User: The target is a KTSC domain-containing protein from Alphaproteobacteria.

Target sequence: MVWLDSEAIARAEYDGEDATLFIWFRGNERPYAYYAVPEEIFHALCEAESKGRFVQEHIIDRYQYAPP

Starting antibody Fv, numbered sequentially along each chain: VH: EVQLVESGGGLVQPDGSLRLSCAVSGYSDFSKLALNWIRQAPGKGLEWVASVTMASILYYNPSVKGRITISRDDSKNTFYLQMNSLRAEDTAVYYCARNYGAGRGLAMDVWGQGTLVTVSS VL: DIQLTQSPSSLSASVGDRVTITCRASQSISRHGLEYLNWYQQKPGKAPKLLIYAADNLESGVPSRFSGSGSGTDFTLTISSLQPEDFATYYCQQYKPLRLTFGQGTKVEIK

This is the structural model for those sequences.
């Protein structure tokens, strides 16, 4: 599991058709894919003051995923 | 070692109901287990039926829409598949299979032995 | 729905042969370099067994003669030197969220 802080997230993208949240961590050219994530979680991530902390608290260990 | 054991299969009349069980052992946190039901009609291929994710989100094959419900009972470490309004095309061996969430996507790495459901007139 | 078509539907081969099985998706099952495809082996009367996940990752304990490749809509399972225990039916499976589907299967038989 990747350790995160506010500078660790380079990009996020949500696919509403598949409910898949893609997260690019800094230094990775390929994303993690988190499956079956409610769209509300993506919107909350976009609005979070610390995106790294949000991912650690609300996404890590909560959704199945594929690594880059 | 994680083991999955299906039970509850048998002979049932058309339009009848049946509840299948998937008992889980050897897993330390049942509440975070992701599970899939997969069926296989005699001599045929594999068909996905229903899933429950680690976040307890439920997904169903459209072909079983409104007739099948997946559920869980954490006090018994068991998943259930409630099947109603059964039809001949529901005749199959039913497998439960887990997803392991440690970076393998939705790969099903542990399967039960299967339980046979026969729907006959 | 995403349909998976395997080719061939069946084949006969000898021990030691190189076997290639293809799986074609009706639409792309790749996104951002991720391949949403798994391969399973099934012997008569047994549950399927995971061989390869995410197109080309060998599951622990699976012999190295098995390999997977492909992206987009076209995927391949290869057995480099067929062994007696490899005579089975092989299934590809896509796993886009909400819509898991399997190919129709490829039966590999002794010649």
């Amino acid at each position: 599991m990747v350790w995160l802080d506010s500078e660790a997230i380079a990009r996020a993208e949500y696919d509403g058709e598949d409910a898949t949240l893609f997260i690019w961590f800094r230094g990775n050219e390929r994303p993690y894919a988190y499956y079956a994530v409610p769209e509300e979680i993506f919107h909350a991530l976009c609005e979070a003051e610390s995106k790294g902390r949000f991912v650690q608290e609300h996404i890590i260990d909560r959704y199945q995923y594929a690594p880059p | 070692e994680v083991q999955l054991v299906e039970s509850g299969g048998g002979l049932v009349q058309p339009d009848g109901s049946l509840r299948l069980s998937c008992a889980v052992s050897g897993y330390s946190d049942f509440s975070k287990l992701a599970l899939n039901w997969i069926r296989q009609a005699p001599g045929k291929g594999l068909e996905w039926v229903a899933s429950v994710t680690m976040a307890s989100i439920l997904y169903y094959n459209p072909s079983v829409k409104g007739r099948i419900t997946i559920s869980r009972d954490d006090s018994k470490n068991t998943f259930y598949l409630q099947m109603n309004s059964l039809r001949a095309e529901d005749t199959a061996v039913y497998y439960c299979a887990r997803n392991y969430g440690a970076g393998r996507g939705l790969a099903m790495d542990v399967w039960g032995q299967g339980t046979l459901v026969t729907v006959s007139s | 729905d995403i349909q998976l078509t395997q080719s061939p539907s069946s084949l006969s081969a000898s021990v030691g042969d190189r076997v290639t099985i293809t799986c074609r998706a009706s639409q792309s099952i790749s996104r951002h370099g991720l391949e949403y495809l798994n391969w399973y082996q099934q012997k008569p009367g047994k549950a399927p067994k995971l061989l390869i996940y995410a197109a080309d990752n060998l599951e622990s304990g699976v012999p190295s003669r098995f390999s997977g490749s492909g992206s987009g809509t076209d995927f391949t399972l290869t057995i480099s030197s067929l062994q007696p225990e490899d005579f089975a039916t092989y299934y590809c499976q896509q796993y886009k969220p909400l819509r898991l589907t399997f190919g129709q299967g490829t039966k590999v038989e002794i010649k």

Advisor: All structures and binding effects here are computed with a model rather than measured.

User: The first trial is light P97R, in CDR-L3, where the proline rests against target D18 and Y35. Does it help, hurt or make no difference?

Advisor: It is predicted to be neutral. The arginine forms salt bridges with target E17 and D18 but gives up the contact with Y35, so the gain and loss may cancel. The starting sequence remains the working design.

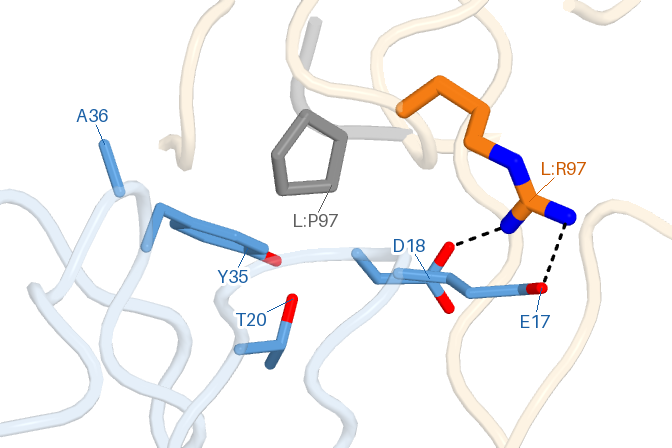
Light P97R near target E17, D18 and Y35, with the old side chain gray, the new one orange and target residues blue. Dashes in these pictures mark polar contacts in a single prediction; the text follows the consensus of the predictions, so the two can differ.

User: Heavy Y59, in CDR-H2, lies against target A36. True or false: the Y59W variant and the working design bind about equally?

Advisor: True, as modelled, so the tyrosine stays. Tryptophan keeps the contact with target A36 and also reaches A19, but touching another small alanine apparently adds little.

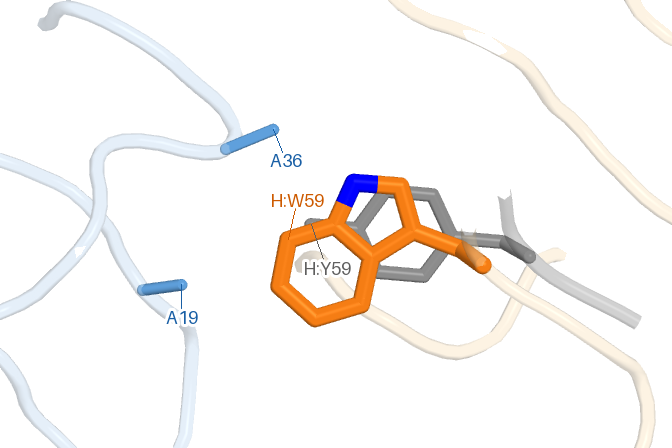
Heavy Y59W with target A19 and A36.

User: Heavy A34, in CDR-H1, only grazes target Q64. Does A34Y disrupt association?

Advisor: No, predicted association is unaffected, and the substitution is not kept. The tyrosine settles against target Q64, which also gains a hydrogen bond from the heavy K32 backbone. The contacts do not explain why this brings no benefit.

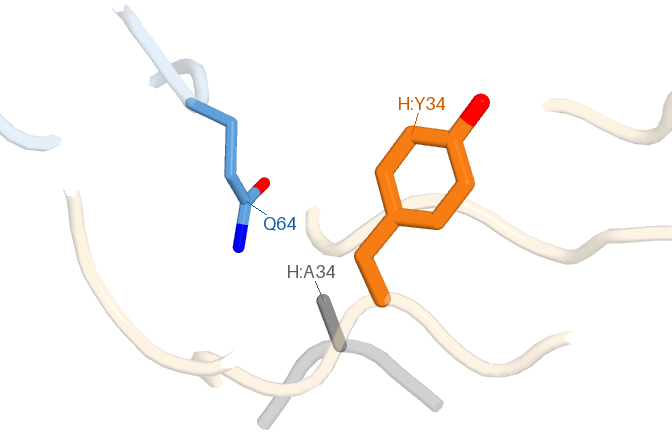
Heavy A34Y with target Q64.

User: Heavy T53, in CDR-H2, has only marginal contact with target A36. Does T53Y cost us any binding?

Advisor: No, binding is expected to hold, though without a gain, so the threonine stays. The new ring and heavy I57 both meet target A36, while heavy Y59 loses it and heavy A55 leaves target Y63. This looks like an even trade of contacts.

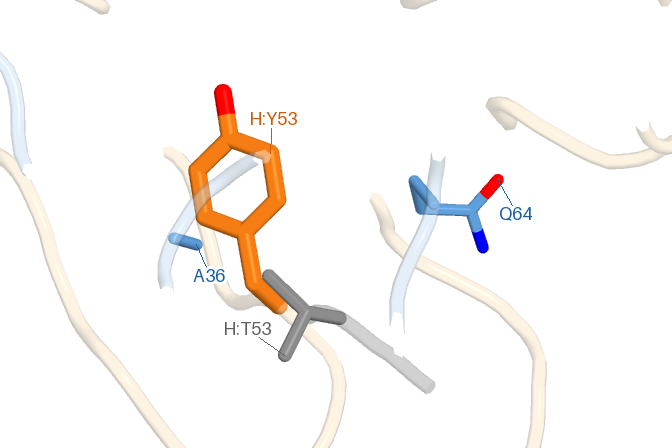
Heavy T53Y with target A36 and Q64.

User: Light L34, in CDR-L1, sits against target F22 and A33. How does L34H rate: helpful, harmful or neutral?

Advisor: It helps, by a large predicted margin, and enters the working design. Histidine keeps both contacts, adds target A66 and hydrogen-bonds to the backbone of target P31. Its ring probably suits this spot because it offers a flat face to nonpolar side chains and a nitrogen to the polar backbone beside them.

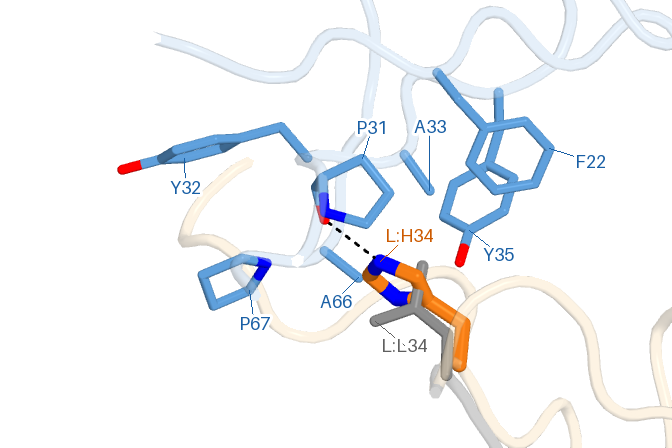
Light L34H with target F22, P31, A33 and A66.

User: The next trial pairs heavy T53Q with heavy G103S, in CDR-H3. The threonine brushes target A36 and Q64, and the glycine skims Y65, A66 and P67. True or false: binding stays about equal?

Advisor: False; the variant is predicted to bind worse and is dropped. The glutamine leans on target A36, while the serine makes little contact. Heavy A102 gains contact with target Y65, but heavy A55 leaves target Y63 and heavy N99 loses a hydrogen bond to target Q64. Those losses may explain the decline, though neither substitution can be singled out.

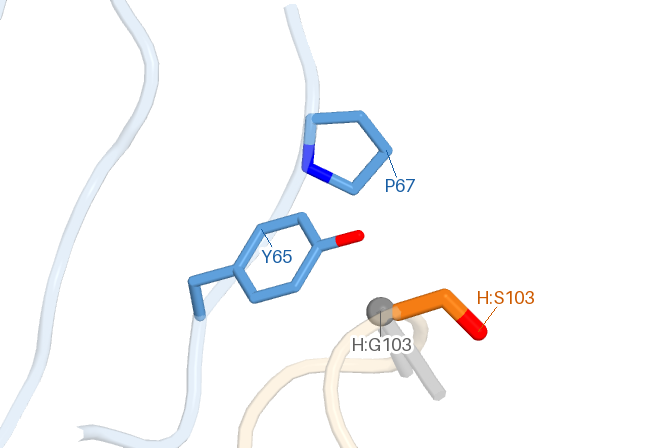
Heavy G103S with target Y65 and P67.

User: Heavy N99, in CDR-H3, hydrogen-bonds to target Q64, and light Y36, in CDR-L1, lies against target Y35. Do heavy N99D and light Y36D together disrupt association?

Advisor: No, they promote it in the prediction, and both are carried forward. Heavy D99 keeps the bond to target Q64, and light D36 adds a hydrogen bond to target Y35 while staying against it. Light R31 trades its salt bridge with target E13 for one with D18 and also bonds to T20, while light K96 loses its bridge to target D18. A carboxylate is a good acceptor for a tyrosine hydroxyl, which may contribute, but the credit belongs to the pair.

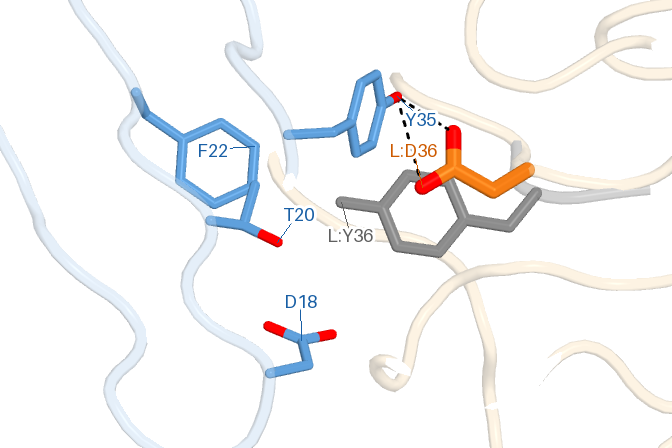
Light Y36D with target D18, T20, F22 and Y35.

User: Heavy G105, in CDR-H3, shares a backbone hydrogen bond with target Y65. Light H34 touches target F22, A33 and A66 and bonds to P31. Does combining heavy G105R with light H34F cost us anything?

Advisor: Yes, predicted binding weakens, so neither is kept. Phenylalanine retains the nonpolar contacts and reaches target P67, but its ring cannot hydrogen-bond to P31. The arginine meets target A66, loses the bond to Y65 and brings its positive charge near target R30. The lost bonds or the repulsion could be responsible, and this trial cannot separate them.

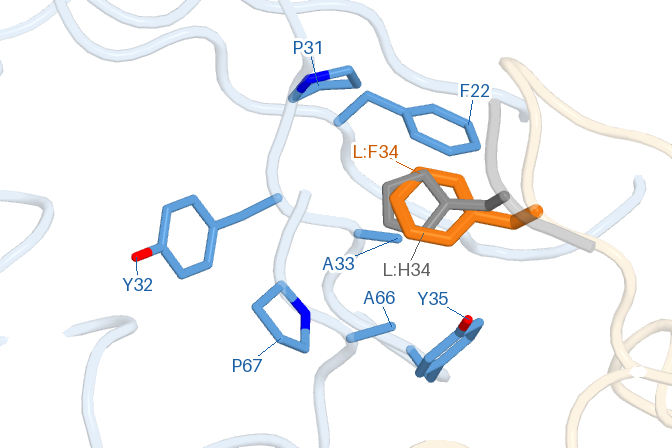
Light H34F with target F22, P31, A33, A66 and P67.

User: Heavy G103 skims target Y65, A66 and P67, and light Y95, in CDR-L3, rests on target Y35. Rate heavy G103F with light Y95F: helps, hurts or neutral?

Advisor: Neutral, as computed, and the working design is unchanged. Heavy F103 lies against target Y65, and light F95 still meets target Y35. The hydroxyl of light Y95 seems dispensable, although the two substitutions could offset each other.

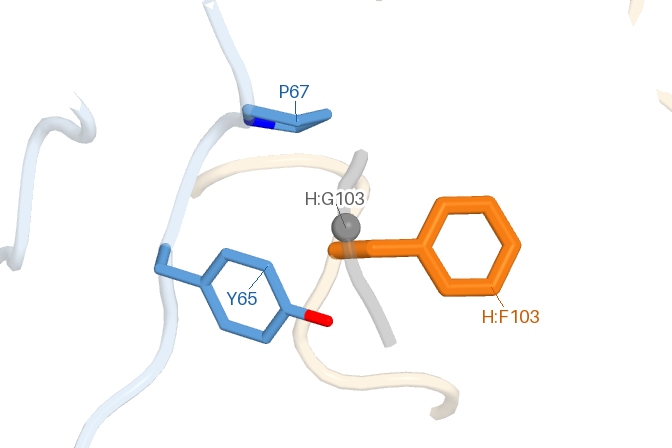
Heavy G103F with target Y65 and P67.

User: Light D56, in CDR-L2, has no lasting contact with the target. True or false: the D56S variant binds about as well as the working design?

Advisor: True, according to the prediction, and the aspartate stays. Serine does not engage the target either, so this position probably lies outside the interface.

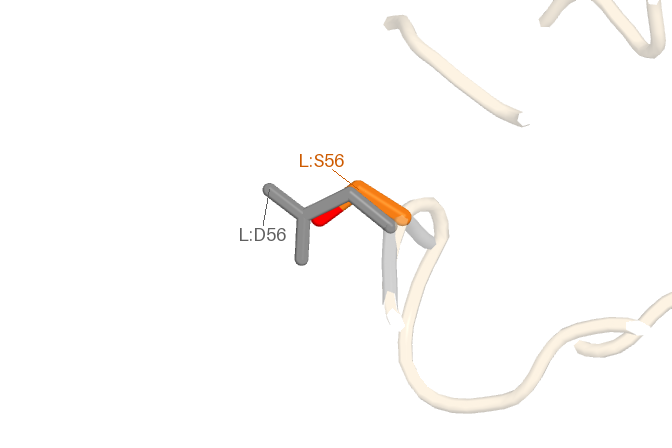
Light D56S, with no target residue near enough to be drawn.

User: Light Y95 still rests on target Y35. Does Y95K disrupt association?

Advisor: Yes, modelled association is weakened, so the tyrosine stays. Lysine finds no stable partner on the target. Since phenylalanine preserves the contact with target Y35, the aromatic ring is likely what matters here.

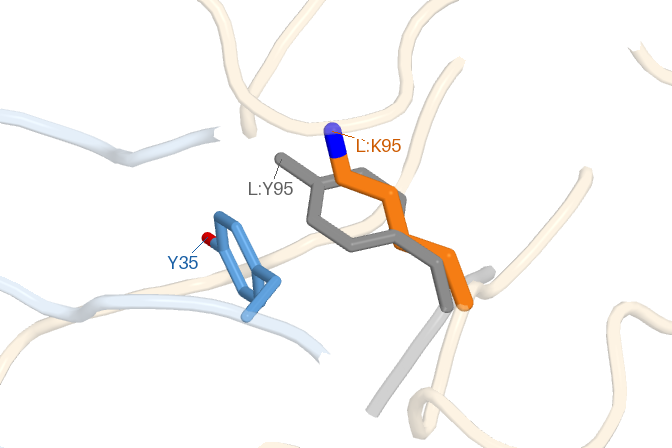
Light Y95K with target Y35.

User: In the working design, light P97 now only grazes target D18. Does P97K cost us any binding?

Advisor: No, it gains predicted binding and is adopted. The lysine forms salt bridges with target E17 and D18, and light K96 regains its bridge to D18 as light R31 loses its own. Adjacent lysines plausibly complement this acidic loop. Arginine makes the same bridges in the starting design without a gain, so charge alone is not the explanation. The proline may now have less contact to give up, or lysine may simply fit better.

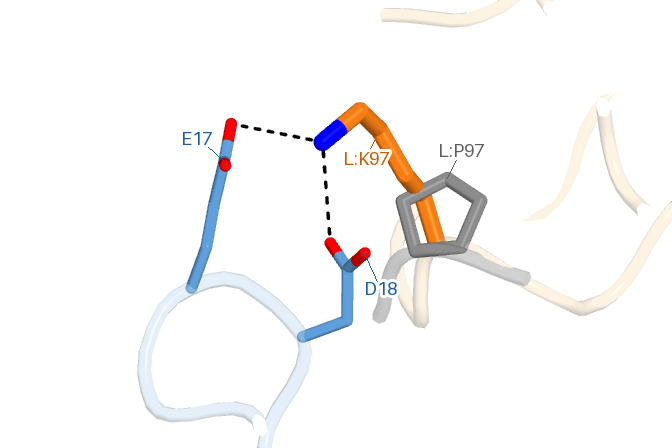
Light P97K with target E17 and D18.

User: Heavy G105 has its backbone hydrogen bond to target Y65. Does G105F help, hurt or leave things level?

Advisor: It is predicted to hurt and is set aside. The phenylalanine hardly reaches target Y65, and both it and heavy R104 lose their backbone bonds to that residue. Arginine here also loses the bond, which suggests that glycine allows a loop shape or close approach that bulky residues cannot.

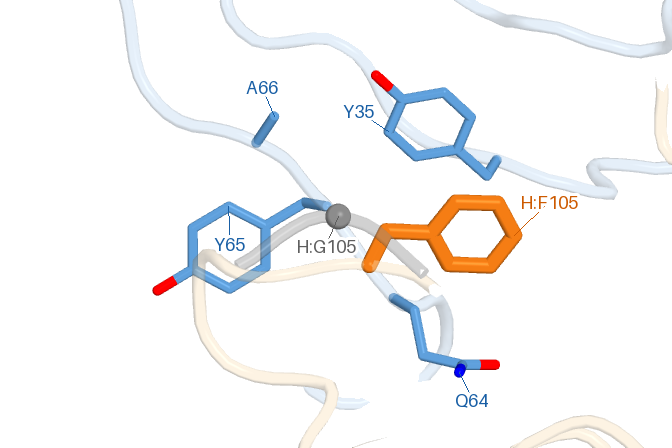
Heavy G105F with target Y35, Q64, Y65 and A66.

User: Light K96, in CDR-L3, forms a salt bridge with target D18. True or false: the K96Q variant and the working design bind about equally?

Advisor: False; the variant is expected to bind worse, so the lysine stays. Glutamine makes only faint contact with target D18, and light K97 loses its bridge to that residue too. Light R31 picks one up, but apparently cannot replace the paired lysines.

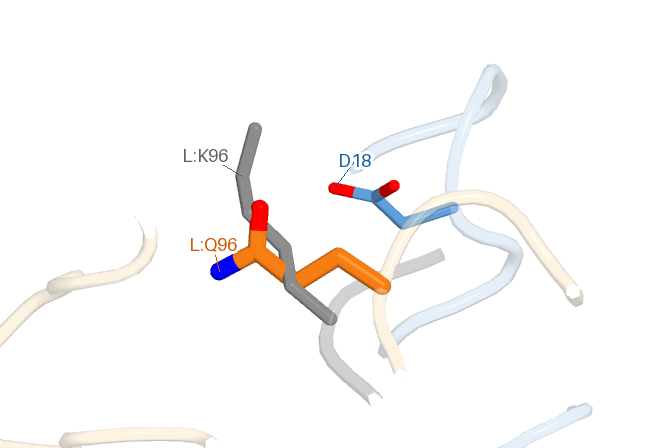
Light K96Q with target D18.

User: Heavy T53 brushes target A36 and Q64, while heavy L106, in CDR-H3, nestles against target Y35 and Q64. Does heavy T53L with heavy L106W disrupt association?

Advisor: Yes, association suffers in the model, and neither is kept. Heavy L53 remains peripheral, while heavy W106 loses target Y35 and scarcely meets Q64. The heavy M54 backbone bond to target Q64 also goes, as does the heavy A55 contact with target Y63. Tryptophan may be too large for this space, but its effect is not isolated.

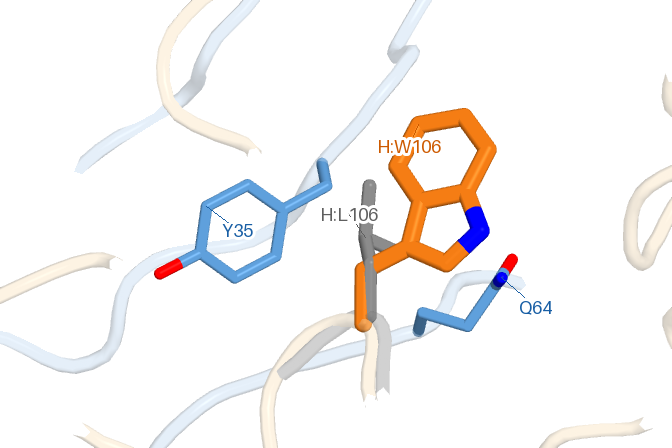
Heavy L106W with target Y35 and Q64.

User: Which design comes out best overall?

Advisor: The one carrying heavy N99D and light L34H, Y36D and P97K. It is predicted to bind far better than the start, with a confidently modelled interface.

Final sequence: VH: EVQLVESGGGLVQPDGSLRLSCAVSGYSDFSKLALNWIRQAPGKGLEWVASVTMASILYYNPSVKGRITISRDDSKNTFYLQMNSLRAEDTAVYYCARDYGAGRGLAMDVWGQGTLVTVSS VL: DIQLTQSPSSLSASVGDRVTITCRASQSISRHGHEDLNWYQQKPGKAPKLLIYAADNLESGVPSRFSGSGSGTDFTLTISSLQPEDFATYYCQQYKKLRLTFGQGTKVEIK

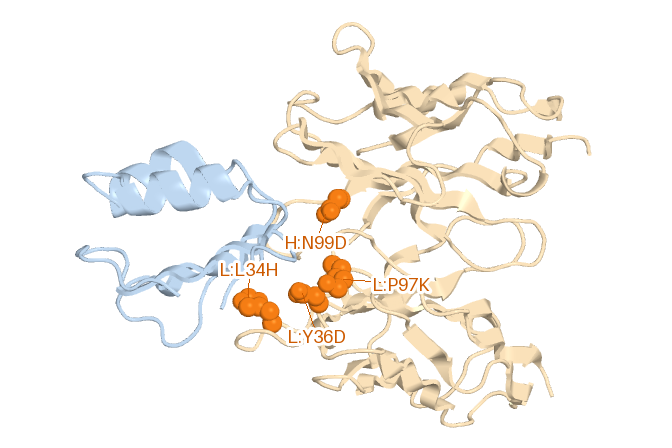
The final complex, with the target pale blue, the binder pale orange and the side chains that differ from the start as orange spheres.

User: What does this target want from a binder?

Advisor: The predictions favor histidine at light 34, which combines nonpolar contact around target F22 with a hydrogen bond to the P31 backbone. They favor lysines at light 96 and 97, facing target E17 and D18. Around target Y35 and Q64, they favor an aromatic ring at light 95, aspartates at light 36 and heavy 99 (supported only as a pair) and probably leucine at heavy 106. Glycine at heavy 105 preserves the backbone pairing with target Y65.

They argue against bulk at heavy 105 and perhaps 106, against lysine at light 95, and against removing the charge at light 96. Larger aromatic side chains at heavy 34, 53 or 59 bring no predicted gain, so well-placed hydrogen bonds and charges appear to offer more here than added size.